# Side-chain choices in a nanobody against a Chitinophaga OB-fold protein

The binder covers a surface of strands and loops on a bacterial OB-fold domain-containing protein from Chitinophaga. This patch mixes aromatic and aliphatic side chains with acidic and basic ones, and offers backbone groups for hydrogen bonding.

Target sequence: MKQLLTSILLFTTVAFVIPPQEQLTVGEVLRKARQLDRDSTTVQLIGYITGKVSKGLYKFEDKTAEIKVYIDDNYLPAKPFDDRIQMVVYAWVQYEQNKPVTLRANRLVTEF

Starting nanobody (VHH): EVQLVESGGGLVQAGGSLRLSCAASGFTVEYYRMGWYRQAPGKQRVVVASIFTRRGINYANSVKGRFTISRDNAKNTVYLQMNSLKPEDTAVYYCARHRFINLKEEPSWGQGTQVTVSS

Co-folded model of the target and the binder:
Amino acid sequence: MKQLLTSILLFTTVAFVIPPQEQLTVGEVLRKARQLDRDSTTVQLIGYITGKVSKGLYKFEDKTAEIKVYIDDNYLPAKPFDDRIQMVVYAWVQYEQNKPVTLRANRLVTEF
Amino acid sequence: EVQLVESGGGLVQAGGSLRLSCAASGFTVEYYRMGWYRQAPGKQRVVVASIFTRRGINYANSVKGRFTISRDNAKNTVYLQMNSLKPEDTAVYYCARHRFINLKEEPSWGQGTQVTVSS
């Protein structure tokens, strides 16, 4: 009985561990993309949404580089924004050999 | 007042080179995505190249390896170096400042400069 309760507490504590995340520049994401994808790291980026490539696919830039970001409609801010407002993006990195690196937002995009 | 003034166009033989300049005033080019577009007679204006950061440079496939976009922040000026020019590069070339407002592209344009490439 006591050992079972202790084991349950240990497992429930582990179950609530937050996944890895890192605040990075676009340039750093591009350099580390394979590792970030492999480790399923959520990256936090601060920058600007500067264009739309296609439905759900946007250009994101900071002072280091540009990257394309998949943002589902439910992750877009309800408040209007423009390319002069700094935005916070949390995303997974999508790495494939011989293809451009992309991001996939996994949280609501917000103003910084 | 936002102004973009293109220069450096002209008549050139195929295989030649031209360098276009875009002098900007009323804003700082470093903080915006800047681009070169071209419009041939009877056709839509299309992007040729764009720049925001050193790694945020993009080219149309038809000009990759021949054209180079660059920026001089101290002069508030954007350049397009055009090498190995072809008759199909003949167009009016426009400098643009890009804006993306409420999910819409909102460019500001210069007056354009004519580039004519003879065969």

All structures and outcomes here are computational predictions, and none comes from an assay. Residues are numbered sequentially along each chain, without an antibody numbering scheme. Every mutation is in the binder, and each variant is compared with its parent, the best design so far.

## 1. Phe100Val

Phe100, in the binder's CDR3 loop, lies against target Ile49, Thr50, Gly51, Lys52, Tyr58 and Asp83, and its backbone hydrogen-bonds to Asp83. With Phe100Val, the predicted hold on the target loosens sharply. No reliable bound structure emerges, plausibly because valine is too small to replace the ring. The parent stays.

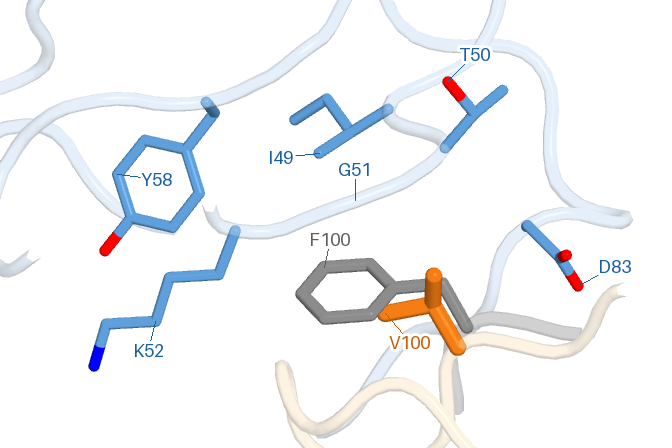
Phe100Val beside target Ile49 to Lys52, Tyr58 and Asp83, with the old side chain gray, the new one orange and target residues blue. Dashes in these pictures mark polar contacts in a single prediction; the discussion ignores those that don't recur across predictions.

## 2. Phe100Val + Ile101Val

The same mutation is paired with a shortening of Ile101, which rests on target Asp82. The computed verdict on binding is strongly unfavorable. The binder cannot be placed with confidence, and the pair is dropped. Phe100Val could account for this alone, so little is learned about Ile101Val.

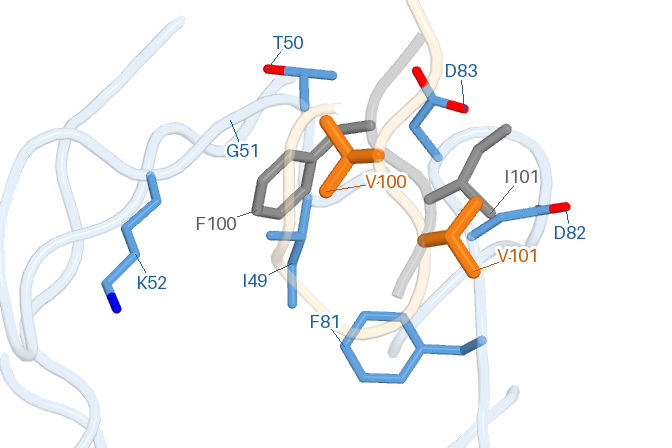
Phe100Val + Ile101Val beside target Ile49 to Gly51 and Phe81 to Asp83.

## 3. Ile101Met

Ile101, in contact with target Asp82, becomes a longer, unbranched methionine. The variant shows greatly reduced predicted binding, and its contacts are uncertain. Isoleucine branches at the beta carbon, which restricts the backbone and may help shape CDR3. It is retained.

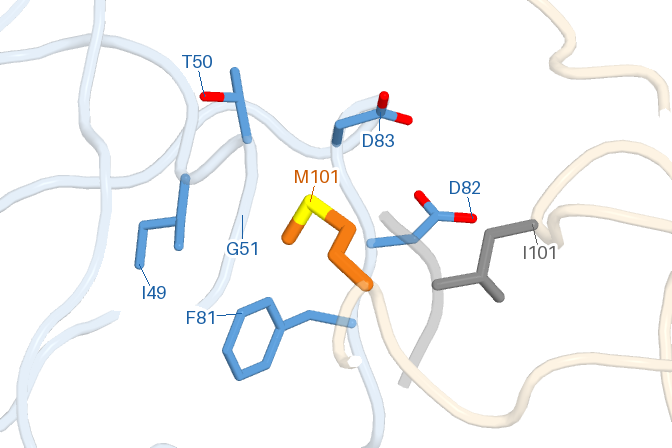
Ile101Met near target Phe81, Asp82 and Asp83.

## 4. Phe52Leu + Phe100Tyr

Phe52 in CDR2, which only grazes target Glu61, becomes leucine, while Phe100 gains a hydroxyl on the ring that meets target Ile49 to Lys52, Tyr58 and Asp83. Together, the mutations appear to disfavor modelled binding strongly. No dependable complex results, and neither is kept. The hydroxyl may be hard to accommodate, but the two effects cannot be separated.

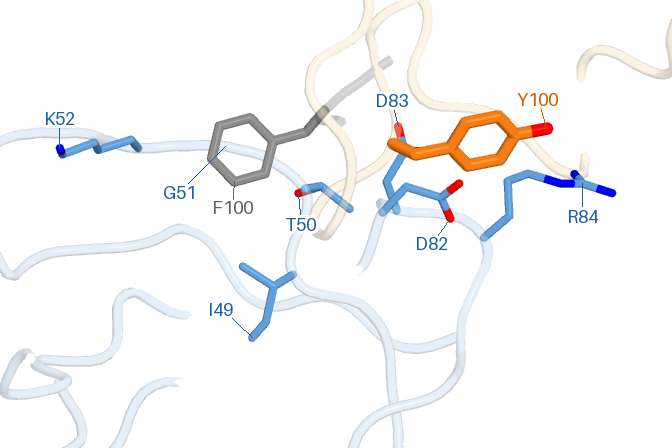
Phe100Tyr, overlaid on the parent's pose, near target Ile49 to Lys52 and Asp82 to Arg84.

## 5. Thr53Asp + Asn102Met

Thr53, which brushes target Lys63, becomes acidic, and Asn102, whose backbone hydrogen-bonds to that of target Phe81, becomes nonpolar. With both mutations, the binder's expected grip is much weaker. Its placement is unresolved, so there is no evidence that the aspartate pairs with the lysine. Either change could be responsible, and the parent stands.

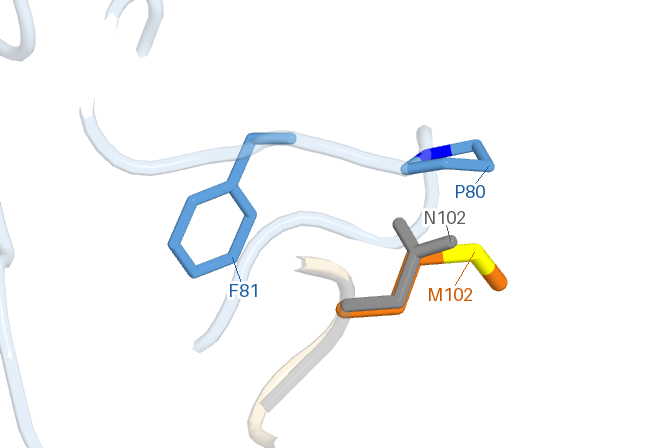
Asn102Met beside target Pro80 and Phe81.

## 6. Asn102Leu

Asn102, the backbone partner of target Phe81, now changes alone, to a nonpolar residue of similar size. The prediction is strongly unfavorable, with no trustworthy binding geometry. A backbone contact does not explain this dependence on the side chain, though the amide may support the loop's conformation. Asparagine stays.

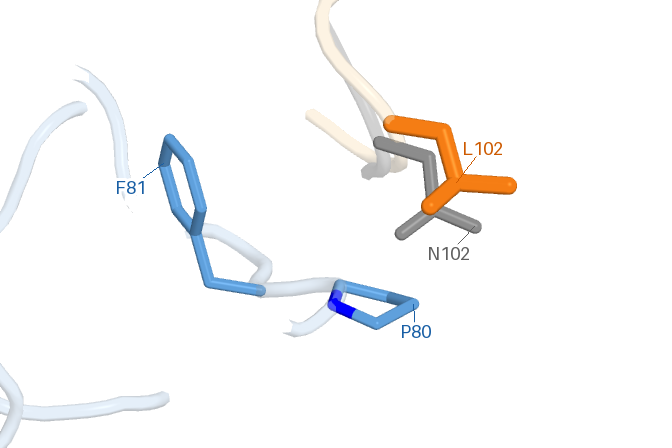
Asn102Leu beside target Pro80 and Phe81.

## 7. Phe100Met

Methionine replaces the ring that spans target Ile49 to Lys52, Tyr58 and Asp83. This variant shows far poorer computed binding, lacks a well-defined complex and is set aside. Hydrophobicity alone seems insufficient here, perhaps because a flexible chain cannot reproduce a flat, rigid face.

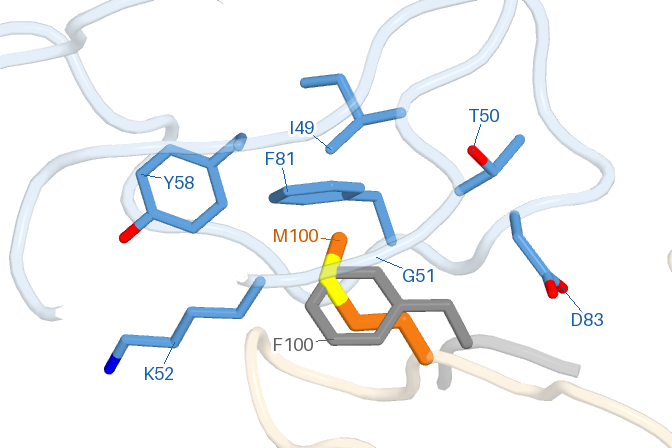
Phe100Met among target Ile49 to Lys52, Tyr58, Phe81 and Asp83.

## 8. Ile101Val

Ile101, against target Asp82, is shortened by one carbon. Taken on its own, Ile101Val appears roughly neutral for predicted binding. Valine still touches Asp82, and binder Leu103 picks up a contact with target Leu76. Since valine is tolerated and methionine is not, beta-branching may matter more than size. With no clear gain, the parent keeps isoleucine.

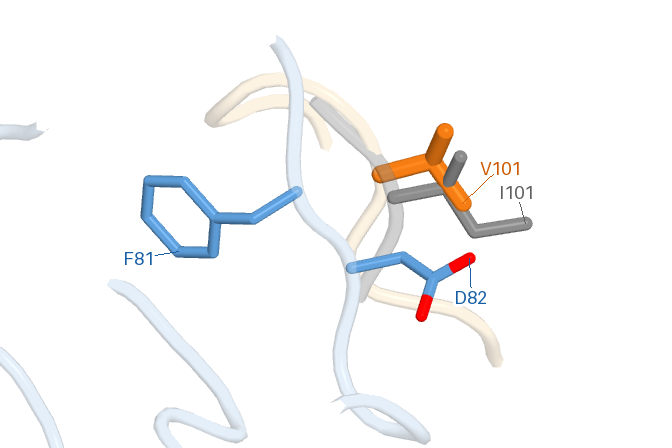
Ile101Val beside target Phe81 and Asp82.

## 9. Arg54Phe

Arg54 in CDR2, which has no persistent contact with the target, becomes phenylalanine. With Arg54Phe, the modelled hold tightens. The ring settles against target Tyr48 and Lys63, and binder Arg33 gains a salt bridge to target Glu66. An uncharged ring probably suits the tyrosine and the lysine's hydrocarbon stem better than a mobile cation does. This variant becomes the parent.

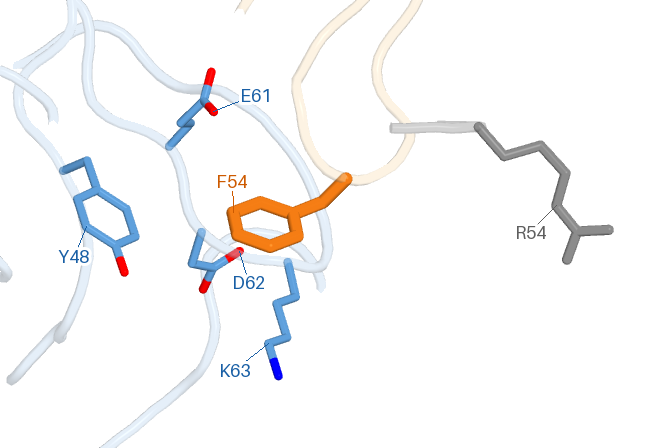
Arg54Phe, with the earlier binder overlaid on the variant's pose, near target Tyr48 and Glu61 to Lys63.

## 10. Arg99Lys

Arg99 forms salt bridges with target Asp82 and Asp83 and lies against Asp83 and Arg84. Lysine offers the same charge in a different shape. The computed call is strongly unfavorable, and no clear bound arrangement is found. Arginine's broad guanidinium group can likely engage both carboxylates in a way that a single amine cannot. Arg99 remains.

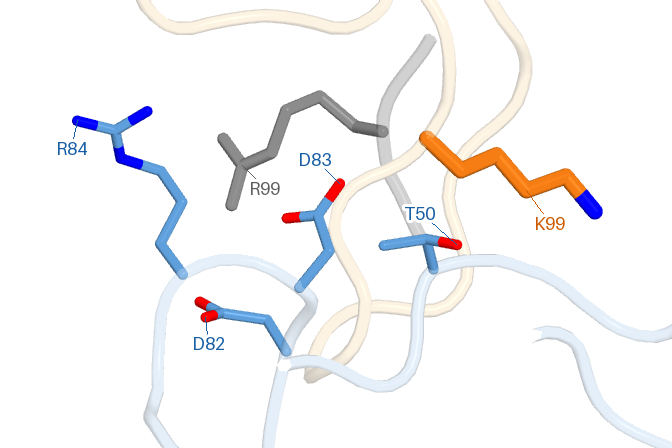
Arg99Lys, overlaid on the parent's pose, near target Thr50 and Asp82 to Arg84.

## 11. Phe52Asn

In the current parent, Phe52 presses against target Glu61. The Phe52Asn variant shows improved predicted binding. Asn52 hydrogen-bonds to target Glu66, suggesting that this acidic patch prefers a small polar donor to a nonpolar ring. The mutation joins Arg54Phe in the new parent.

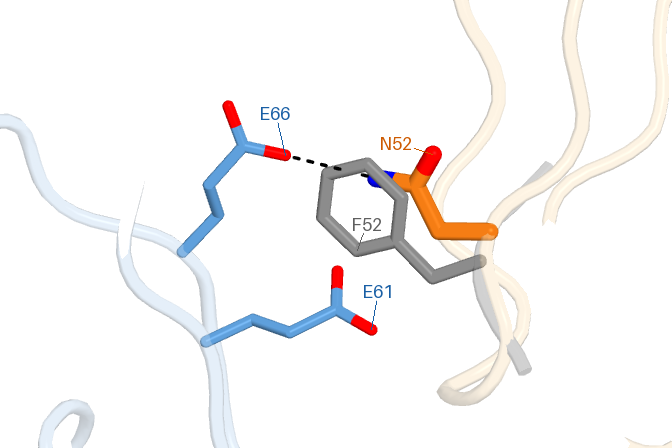
Phe52Asn beside target Glu61 and Glu66.

## 12. Tyr32His + Asn102Gln

Tyr32 in CDR1, which rests on and hydrogen-bonds to target Arg84, becomes a smaller ring. Asn102, backbone-bonded to target Phe81, grows by one methylene. As a pair, these mutations appear highly detrimental to computed binding, and the interface cannot be reliably modelled. Either a poorer fit to Arg84 or a disturbed CDR3 could be the cause. Neither is carried forward.

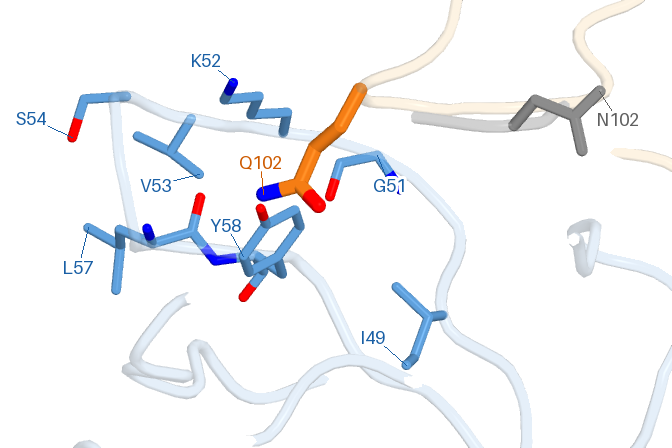
Asn102Gln, overlaid on the parent's pose, with target Ile49, Gly51 to Ser54, Leu57 and Tyr58.

## 13. Phe54Arg

Phe54, now touching target Glu61, Lys63, Ala65 and Glu66, returns to arginine. With Phe54Arg, the predicted hold loosens. Arginine lies along target Asp62 and Lys63 but forms no salt bridge, and it probably covers this surface less well than the ring. Phenylalanine is thus preferred with either Phe52 or Asn52 in the binder, and it stays.

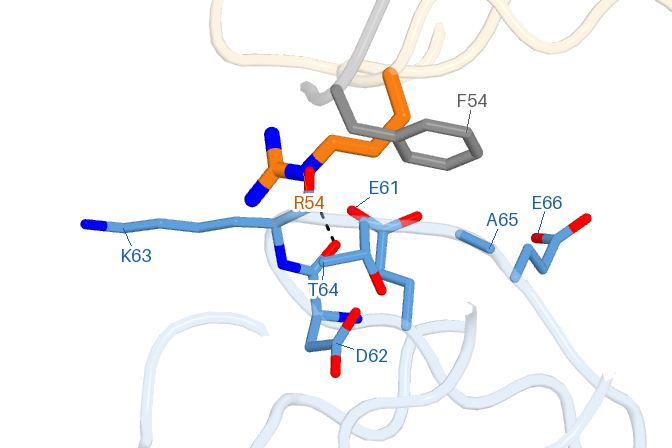
Phe54Arg beside target Glu61 to Glu66.

## 14. Phe100Asn

A small amide replaces the ring lying on target Ile49 to Lys52, Tyr58 and Asp83. The expected effect on binding is severely unfavorable, and no credible complex is obtained. Unlike position 52, this site seems to need a broad nonpolar surface. The parent is unchanged.

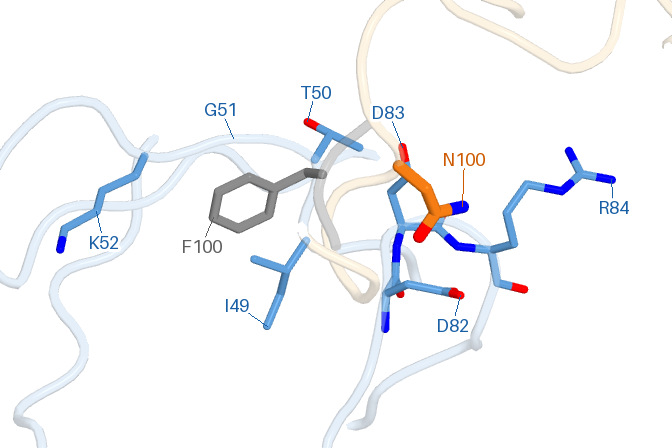
Phe100Asn, overlaid on the parent's pose, near target Ile49 to Lys52 and Asp82 to Arg84.

## 15. Phe100Ile

Phe100, with those same target neighbors, becomes a branched hydrophobic residue. The variant shows much weaker modelled binding and is not kept. Ile100 retains the backbone hydrogen bonds to target Asp83 and touches Thr50, Gly51 and Asp83, but no longer reaches Ile49, Lys52 or Tyr58. Binder Arg99 also loses its packing against target Asp83, and binder Glu105 its hydrogen bond to the target Lys52 backbone. The ring apparently both fills the site and helps seat the surrounding loop.

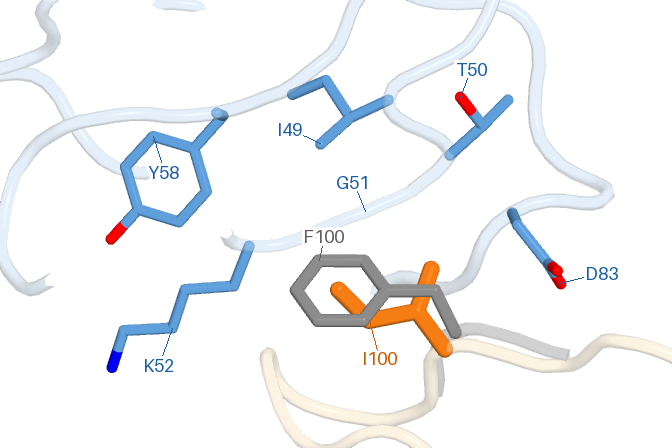
Phe100Ile among target Ile49 to Lys52, Tyr58 and Asp83.

## 16. Phe100Tyr + Glu105Leu

Phe100 gains a hydroxyl in its site beside target Ile49 to Lys52, while Glu105 loses the side chain that hydrogen-bonds to the target Lys52 backbone. Taken together, the mutations appear to disfavor predicted binding heavily. The contacts are indeterminate, and the pair is dropped. Both Tyr100 variants fare poorly, which casts suspicion on the hydroxyl, but neither isolates it.

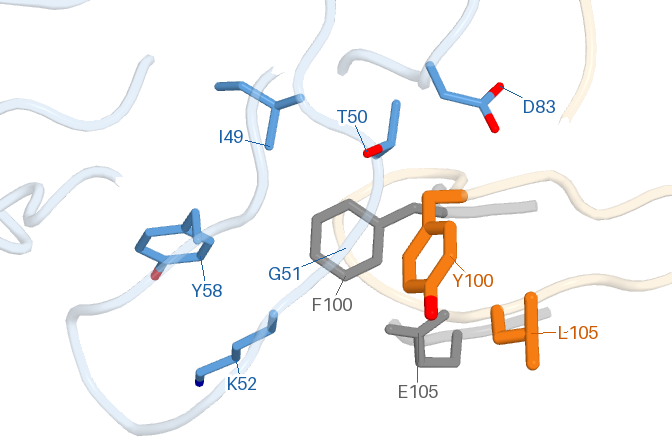
Phe100Tyr + Glu105Leu near target Ile49 to Lys52, Tyr58 and Asp83.

## 17. Tyr31Leu + Gly56Ile

Tyr31 in CDR1 hydrogen-bonds through its backbone to target Arg84, and Gly56 in CDR2 has no lasting target contact. With Tyr31Leu + Gly56Ile, the computed hold tightens, and both are kept. Leu31 preserves the backbone bond, while Ile56 meets target Thr64 and Ala65. Binder Arg33 gains a salt bridge to target Asp83, although binder Arg99 now sits near the like charge of target Arg84. The added nonpolar contact is a plausible source of the gain, but neither mutation is tested alone.

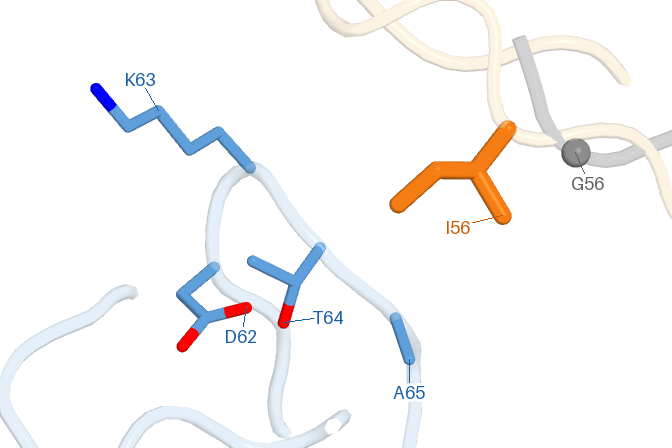
Gly56Ile beside target Asp62 to Ala65.

## The resulting design

Variant 17 is the best overall. It carries Tyr31Leu + Phe52Asn + Arg54Phe + Gly56Ile, has a confidently modelled interface and is predicted to bind far better than the starting nanobody.

Final sequence: EVQLVESGGGLVQAGGSLRLSCAASGFTVELYRMGWYRQAPGKQRVVVASINTFRIINYANSVKGRFTISRDNAKNTVYLQMNSLKPEDTAVYYCARHRFINLKEEPSWGQGTQVTVSS

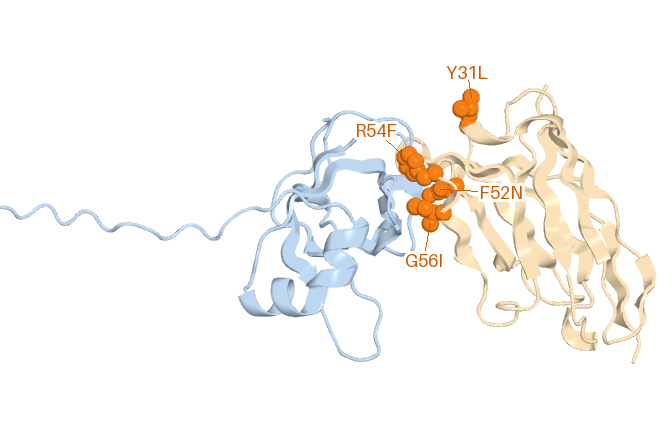
The final complex, with the target pale blue, the binder pale orange and side chains that differ from the start as orange spheres.

## What this target wants from a binder

The predictions favor a closely fitted CDR3 as the core of the interface. Position 99 calls for arginine to bridge target Asp82 and Asp83, and position 100 for phenylalanine to span target Ile49 to Lys52, Tyr58 and Asp83. Position 101 accepts beta-branched isoleucine or valine, and position 102 is best left as asparagine, its backbone paired with target Phe81. Binder Leu103, never varied, adds nonpolar contact with target Tyr58, Leu76 and Phe81.

In CDR2, the predictions favor a small hydrogen-bond donor at 52 near target Glu61 and Glu66, and an aromatic ring at 54 against target Tyr48 and Lys63. Isoleucine at 56, over target Thr64 and Ala65, is favored in combination with leucine at 31. In the final CDR1, Tyr32 rests on target Arg84 and Arg33 pairs with target Glu61 and Asp83.

The changes to avoid are aliphatic or small polar residues at 100, lysine at 99, methionine at 101, leucine at 102 and arginine at 54. Tyrosine at 100 and methionine or glutamine at 102 are also suspect, though seen only in pairs. In the CDR3 core, matching charge or hydrophobicity is not enough to preserve predicted binding, and side-chain shape appears to matter as well.